Client: The target is a bacterial thiol-disulfide isomerase-like protein, with this sequence: MIRALGRCLVVGLLLGLAGASGAAQEAELPAWTGGPTPPLAVTDLDGRHHELTDYRGKVLLVNFWATWCAPCREELPSLEQLRDALRGRPFEVLAVNVNEGDSRVKRFLAEVPLRLPVLLDRTGDVQRAWKVRGLPATFLLDPEGSIRFWYLGELDWAQPKILRTVESLLPAAR

The starting minibinder is: LPRLDIINEDGDDDSDDYRVVIHGENLSPEDQEWLMDLVDSASNPREVEALFRAFQERERRRQ

Here is the predicted structure of the unmutated complex.
């Protein structure tokens, strides 16, 4: 309700049919209006601990996924491409698995390799704190750890507009 | 149009312990806004289904 009305209701029905041909506009990430960033403190598949404070000073893309979520799987390559395009920059992509056990996730990844850190929300506590009810769900955090943008559903994360959005949040190089 | 699968392990349509799998790539800005509103406002699988049906009816009228 609040988010839907953070925009003027006089919006743009005027050109609804201008979308002839059904060409999708370039993806634009909705701005986040859902309040303070929830906690994240979990281990990855290699047993390393991750907390949001570990990523202060970097832009962080937090992606929620599950092995049984087909659209989650479809977008994974583009997340890797985005990470690769920004290699060497203060940018990280974390793939947070929703409420699955280690052996199931490892078995899946043996057949569908992923070159991103895979974090395990084994209990679902992160998913609940972040109010993730739709998959895939992705959040883009600034270097101060504040969620700035989010997206619900699958996306081509490697498209130029997404790259520019991430770059706009990066700390100044000089 | 997006398609939604409701994942409800308990089978309780009034439970707030559910997830939605969203099928569809590069959703339009309008569909993305609607989907975010649905996810924010629905408290259980029954509400998700009702809101999604309303969206589908509205889209049919626009076509």
């Amino acid at each position: 309700m609040i988010r839907a009305l953070g925009r003027c209701l006089v919006v743009g029905l005027l050109l609804g049919l201008a979308g002839a041909s059904g060409a999708a506009q370039e993806a634009e990430l909705p701005a986040w209006t859902g309040g303070p960033t929830p906690p994240l403190a979990v281990t990855d598949l290699d047993g390393r601990h991750h907390e949001l404070t570990d990523y202060r000073g970097k832009v962080l893309l937090v992606n929620f996924w599950a092995t049984w979520c087909a659209p989650c799987r479809e977008e994974l390559p583009s997340l890797e491409q985005l990470r690769d395009a920004l290699r060497g920059r203060p940018f990280e992509v974390l793939a947070v698995n929703v409420n699955e056990g280690d052996s199931r996730v490892k078995r899946f990844l043996a057949e569908v390799p992923l070159r991103l850190p895979v974090l395990l929300d084994r209990t679902g506590d992160v998913q609940r704190a972040w109010k993730v009810r739709g998959l895939p769900a992705t959040f883009l955090l600034d270097p101060e750890g504040s969620i700035r943008f989010w997206y619900l559903g699958e996306l081509d994360w490697a498209q130029p507009k997404i790259l520019r959005t991430v770059e706009s949040l990066l700390p100044a190089a000089r | 149009l997006p398609r939604l699968d409701i994942i409800n392990e308990d089978g309780d349509d009034d439970s707030d312990d559910y997830r939605v799998v969203i099928h569809g790539e590069n959703l339009s800005p309008e569909d993305q806004e609607w989907l975010m509103d649905l996810v924010d406002s629905a408290s259980n699988p029954r509400e998700v289904e009702a809101l999604f049906r309303a969206f589908q009816e509205r889209e049919r009228r626009r076509q």

Consultant: All the structures, and the effect of every mutation, are inferred from computer predictions rather than measured.

Client: What does mutating the binder's arginine 19 to isoleucine do?

Consultant: Predicted affinity rises sharply. Arg19, on the binder's second strand, lies against the target's Trp68 and Val98 and hydrogen-bonds to Gln127. The binder shifts, and Ile19 keeps Trp68 while meeting the target's Arg133, Gly134 and Leu135. A compact hydrophobic side chain probably suits this patch better than a long, charged one. This becomes the current lead.

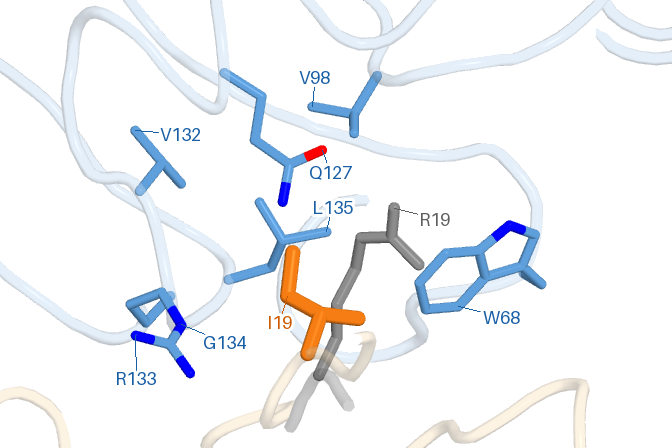
Arginine 19 to isoleucine, with the old side chain gray, the new one orange, and target residues, including Trp68 and Leu135, blue. Dashes in these pictures mark polar contacts in a single prediction; the text counts only contacts that most of the models share.

Client: What about histidine 23 to tyrosine, glutamate 25 to aspartate and arginine 58 to methionine?

Consultant: Predicted affinity hardly moves. Tyr23 rests on the target's Pro71 as histidine does, so either ring seems to serve. Asp25 still touches the target's Glu154, without the close approach of like charges that Glu25 has. Position 58, in the second helix, makes no consistent target contact either way. The current lead stays.

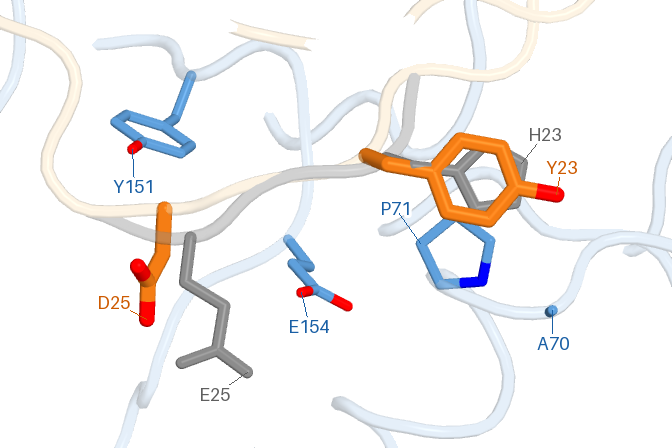
Glutamate 25 to aspartate and histidine 23 to tyrosine, with the target's Pro71, Tyr151 and Glu154.

Client: And isoleucine 7 to leucine, with isoleucine 19 back to arginine?

Consultant: That pair is expected to hurt badly, and is dropped. Leu7, on the first strand, keeps contact with the target's Trp68. Arg19 recovers its hydrogen bond to the target's Gln127 but gives up Arg133, Gly134 and Leu135. Since position 19 has a large effect on its own, arginine is the likelier cause.

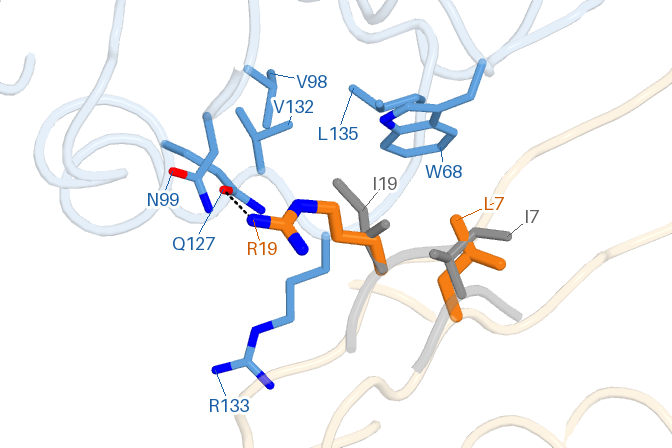
Isoleucine 19 to arginine and isoleucine 7 to leucine, with the target's Trp68, Val98 and Gln127.

Client: How do glutamate 33 to arginine and leucine 51 to arginine fare?

Consultant: Predicted affinity rises, and both enter the current lead alongside Ile19. Neither position, in the first and second helices respectively, touches the target consistently before or after. The binder shifts and its Pro29 leaves the target's Glu28, but the contacts don't explain the gain.

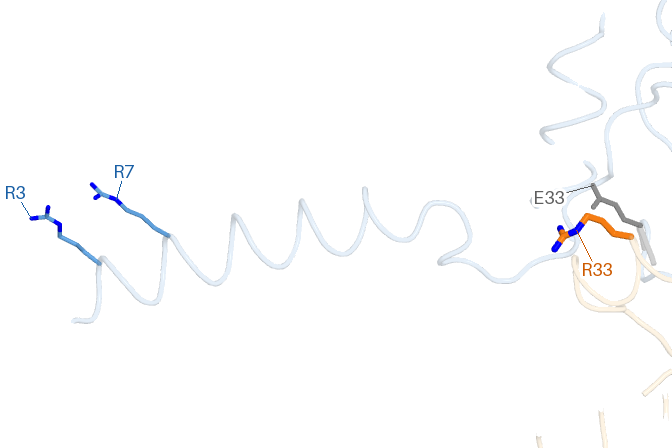
Glutamate 33 to arginine, with the target's Arg3 and Arg7.

Client: What happens with aspartate 16 to serine and valine 39 to tyrosine?

Consultant: Predicted affinity falls steeply, so neither is kept. Asp16, in a loop, has a backbone hydrogen bond to the target's Arg133, which Ser16 only grazes. Val39, on the first helix, sits against the target's Arg133 and Leu152; tyrosine keeps both and hydrogen-bonds to the backbone of Gly134. The large ring may crowd that spot, or the lost loop bond may matter; this design can't separate the two.

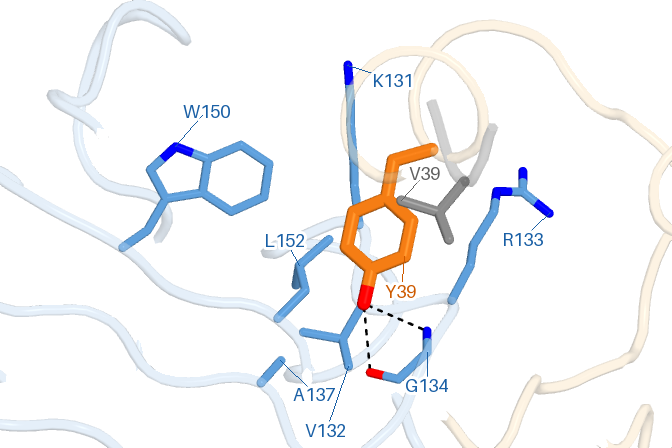
Valine 39 to tyrosine, with the target's Arg133, Gly134 and Leu152.

Client: What of aspartate 16 to proline, tyrosine 18 to phenylalanine and aspartate 40 to glutamine?

Consultant: Together they are expected to help, and all three join the current lead. Pro16 preserves the backbone bond to the target's Arg133, and Phe18 lies against that arginine as tyrosine does. Asp40 has no steady partner, whereas the longer, neutral Gln40 reaches the target's Lys131 and hydrogen-bonds to its backbone. The binder's Pro29 also gains the target's Glu28 and Pro30, and its Gln32 gains Trp150, though its Met36 loses Pro30. Gln40 plausibly contributes, but isn't tested alone.

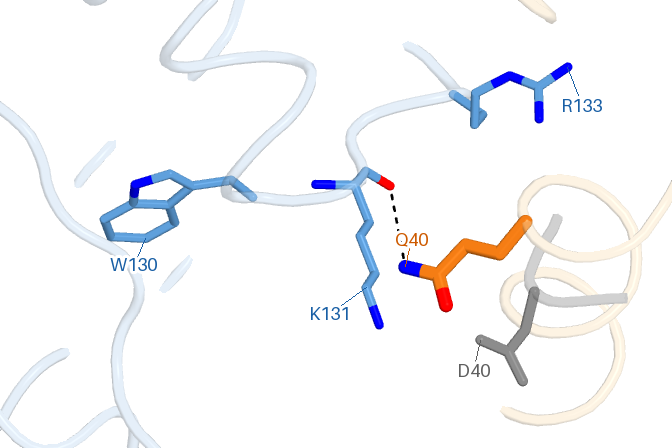
Aspartate 40 to glutamine, with the target's Trp130, Lys131 and Arg133.

Client: How about glutamate 25 to lysine, asparagine 26 to leucine and proline 29 to valine?

Consultant: Predicted affinity is essentially unchanged, as is the current lead. Binder position 25 only skims the target with either charge. Leu26 settles against the target's Ala27 and Tyr151, while Val29 takes over proline's contacts with Glu28 and Pro30. This edge of the interface appears tolerant.

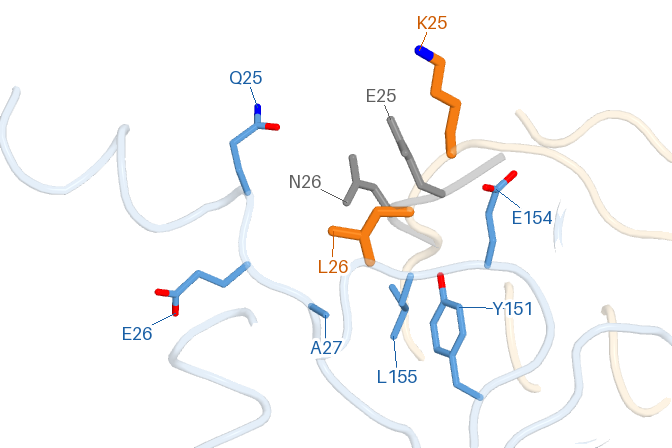
Asparagine 26 to leucine and glutamate 25 to lysine, with the target's Ala27, Tyr151 and Glu154.

Client: And isoleucine 19 to valine with glutamine 32 to asparagine?

Consultant: They are expected to make little difference, and aren't adopted. Each shortens a side chain while keeping its chemistry. Val19 still meets the target's Trp68 and Leu135. Asn32 retains the target's Pro30, Trp150, Tyr151 and Leu152, including the hydrogen bond to the Leu152 backbone.

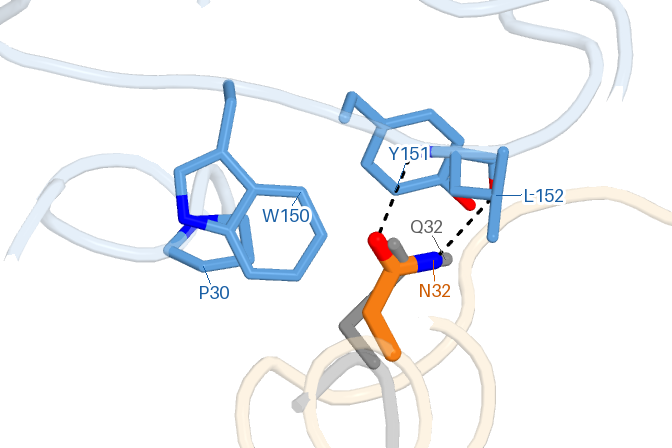
Glutamine 32 to asparagine, with the target's Pro30, Trp150, Tyr151 and Leu152.

Client: What does leucine 35 to valine do?

Consultant: It is expected to hurt, so leucine stays. From the first helix, the binder's Leu35 presses against the target's Leu152, which valine scarcely reaches. Both are hydrophobic, so the position seems to need length as well.

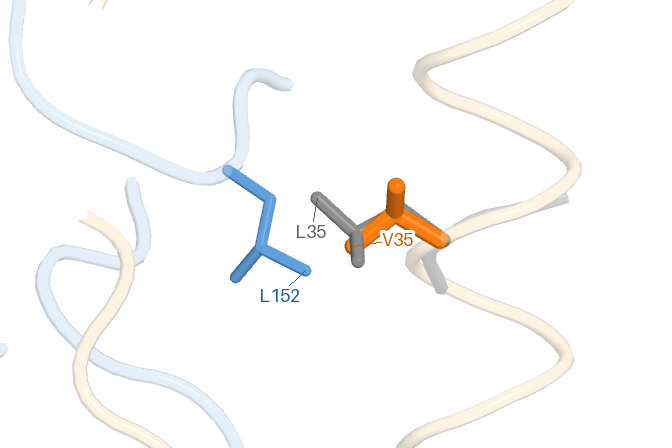
Leucine 35 to valine, with the target's Leu152.

Client: And isoleucine 7 to tyrosine?

Consultant: Predicted affinity holds level, and the current lead stands. Tyr7 lies on the target's Trp68 as isoleucine does, and the binder's Ile19 picks up Gly134. An aromatic ring evidently fits, without an apparent advantage.

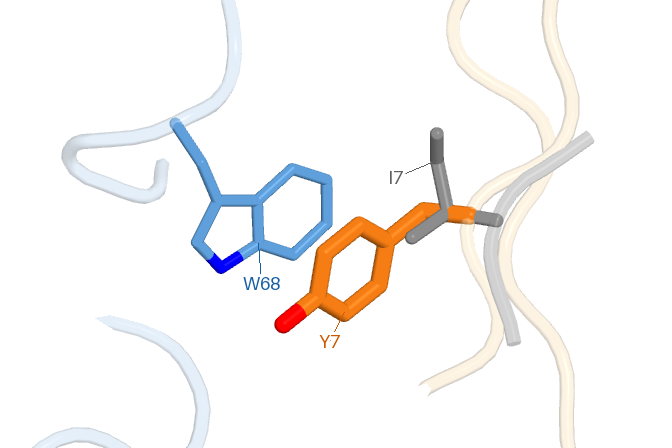
Isoleucine 7 to tyrosine, with the target's Trp68.

Client: What about isoleucine 7 to glutamate, isoleucine 22 to glutamine and glutamine 32 to tryptophan?

Consultant: Predicted affinity falls a long way, and the design is set aside. Ile22 pairs its backbone with the target's Leu135 and nestles against Gly134, Leu152 and Gly153. The binder shifts, and Gln22 abandons all of these for the target's Pro71 and Glu74. Trp32 loses the hydrogen bond to the target's Leu152, Glu7 puts a charge against Trp68, and the binder's Ile19 leaves Trp68 and Leu135. Any of the three could be responsible for unseating the strand.

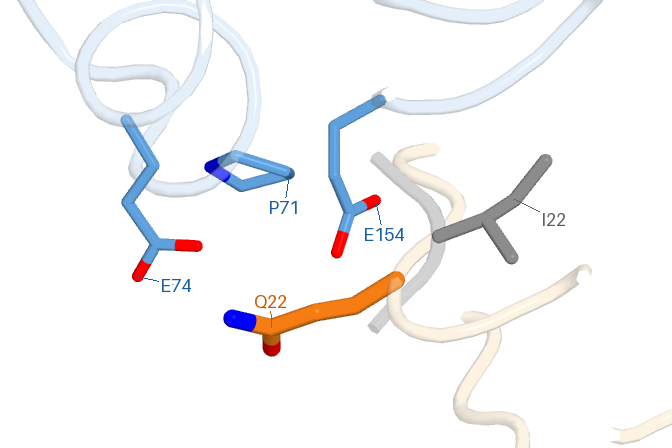
Isoleucine 22 to glutamine, with the old binder laid onto the new pose and the target's Pro71, Glu74 and Glu154.

Client: How do phenylalanine 18 to alanine and glutamine 40 to glutamate compare?

Consultant: They are expected to hurt considerably, and are discarded. Ala18 loses the ring's contact with the target's Arg133, and the binder's Pro16 loses its bond there too. Glu40 leaves the target's Lys131 for Trp150; unlike glutamine, it has no side-chain donor for a backbone carbonyl. A new salt bridge from the binder's Asp17 to the target's Arg128 apparently can't compensate.

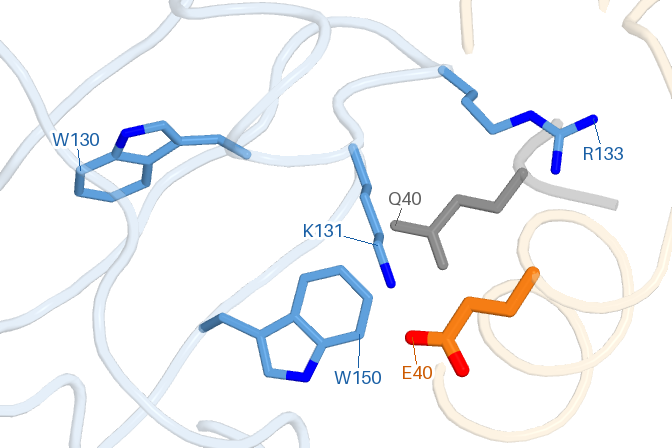
Glutamine 40 to glutamate, with the target's Lys131, Arg133 and Trp150.

Client: What happens with isoleucine 22 to valine and leucine 35 to asparagine?

Consultant: There is a large fall in predicted affinity, so the current lead remains. Val22 keeps the backbone pairing with the target's Leu135 but loses Gly134, and polar Asn35 only brushes Leu152. Backbone bonds from the binder's Pro16 and Gly24 also disappear. Shortening position 35 alone is already expected to hurt, so Asn35 probably contributes; the share of Val22 is unclear.

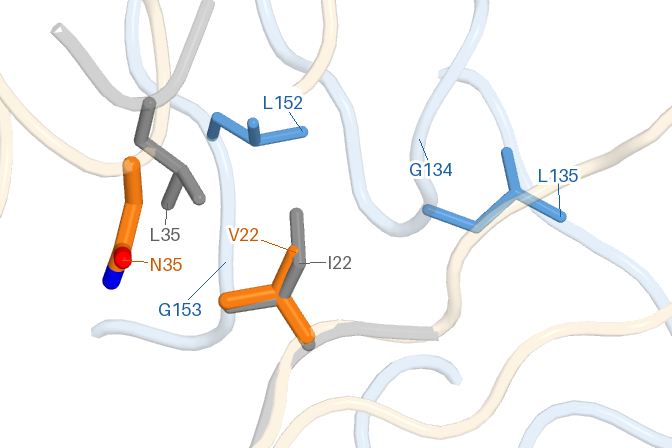
Isoleucine 22 to valine and leucine 35 to asparagine, with the target's Gly134, Leu135 and Leu152.

Client: And alanine 42 to serine?

Consultant: The predicted effect is negligible, and alanine stays. This binder loop residue has only glancing contact with the target's Arg133 either way, so the added hydroxyl probably has little to engage.

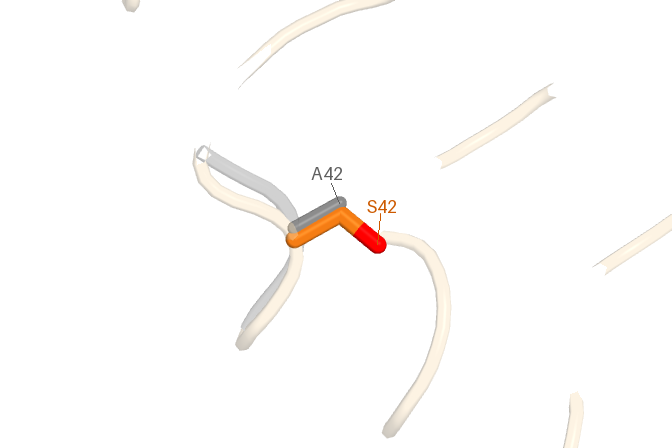
Alanine 42 to serine, with no target residue near enough to be drawn.

Client: What about methionine 36 to glycine and glutamine 40 to asparagine?

Consultant: Predicted affinity falls, and neither is carried forward. Met36 covers the target's Trp150 and Leu152, which glycine leaves almost untouched; glycine may also loosen the helix. Asn40 keeps the amide but seems too short for the bond to the target's Lys131. Either loss could account for the result.

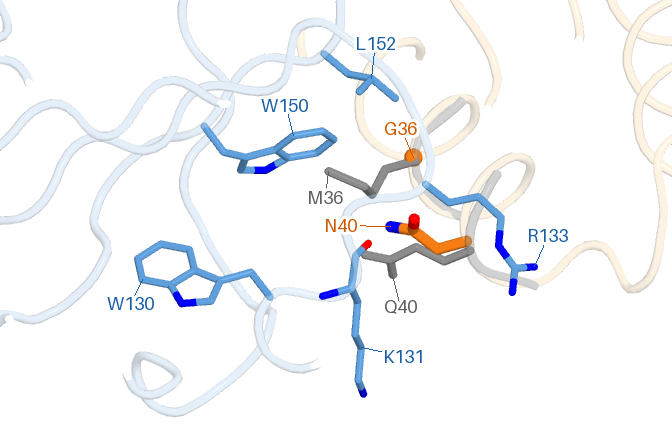
Glutamine 40 to asparagine and methionine 36 to glycine, with the target's Lys131, Trp150 and Leu152.

Client: What does valine 20 to glutamate do?

Consultant: It is expected to hurt greatly, and valine stays. The backbone bonds to the target's Arg133 and Leu135 survive, although the binder's Gly24 loses its bond to Glu154. The contacts explain little of so large a fall. Glutamate may be partly buried, and it favors a strand less than valine does.

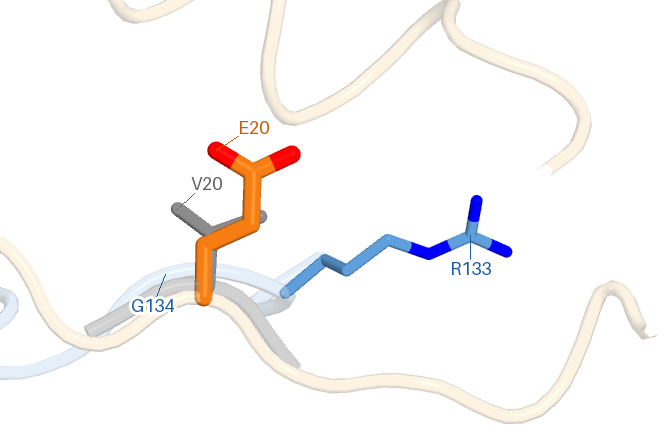
Valine 20 to glutamate, with the target's Arg133 and Gly134.

Client: Which design is best overall?

Consultant: The current lead, carrying Pro16, Phe18, Ile19, Arg33, Gln40 and Arg51. Its predicted affinity is far above that of the starting binder, and its interface is modelled with confidence. Its sequence is: LPRLDIINEDGDDDSPDFIVVIHGENLSPEDQRWLMDLVQSASNPREVEARFRAFQERERRRQ

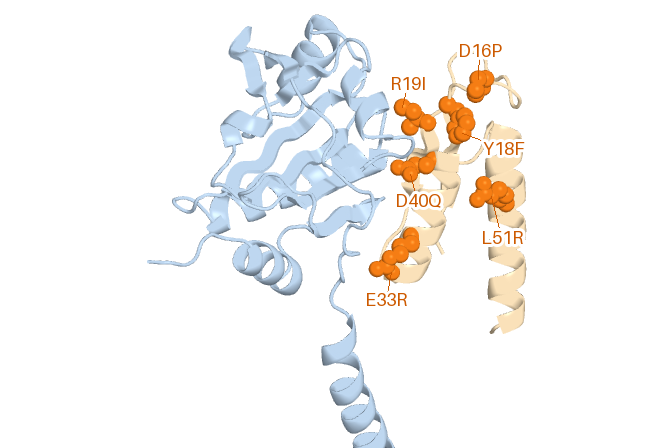
The whole final complex, with the target pale blue, the binder pale orange and side chains that differ from the start as orange spheres.

Client: So what does this target want from a binder?

Consultant: The predictions favor a hydrophobic strand whose backbone, at binder positions 20 and 22, pairs with the target's Arg133 and Leu135. They favor isoleucine or valine at 19 against the target's Trp68 and Leu135, valine at 20 and isoleucine at 22. Ahead of the strand, they favor an aromatic ring at 18 and a backbone bond from 16, both to the target's Arg133.

On the binder's helix, they favor Leu35 and Met36 covering the target's Leu152, with an amide at 32 and glutamine at 40 reaching the target's backbone. Binder positions 7, 23, 25, 26, 29 and 42 tolerate some variety.

The clearest things to avoid are arginine at 19, glutamate at 20 and a shorter side chain at 35. Tyrosine at 39, glutamine at 22, tryptophan at 32 and stripping back 18 or 36 also look unfavorable, though each is seen only alongside other mutations.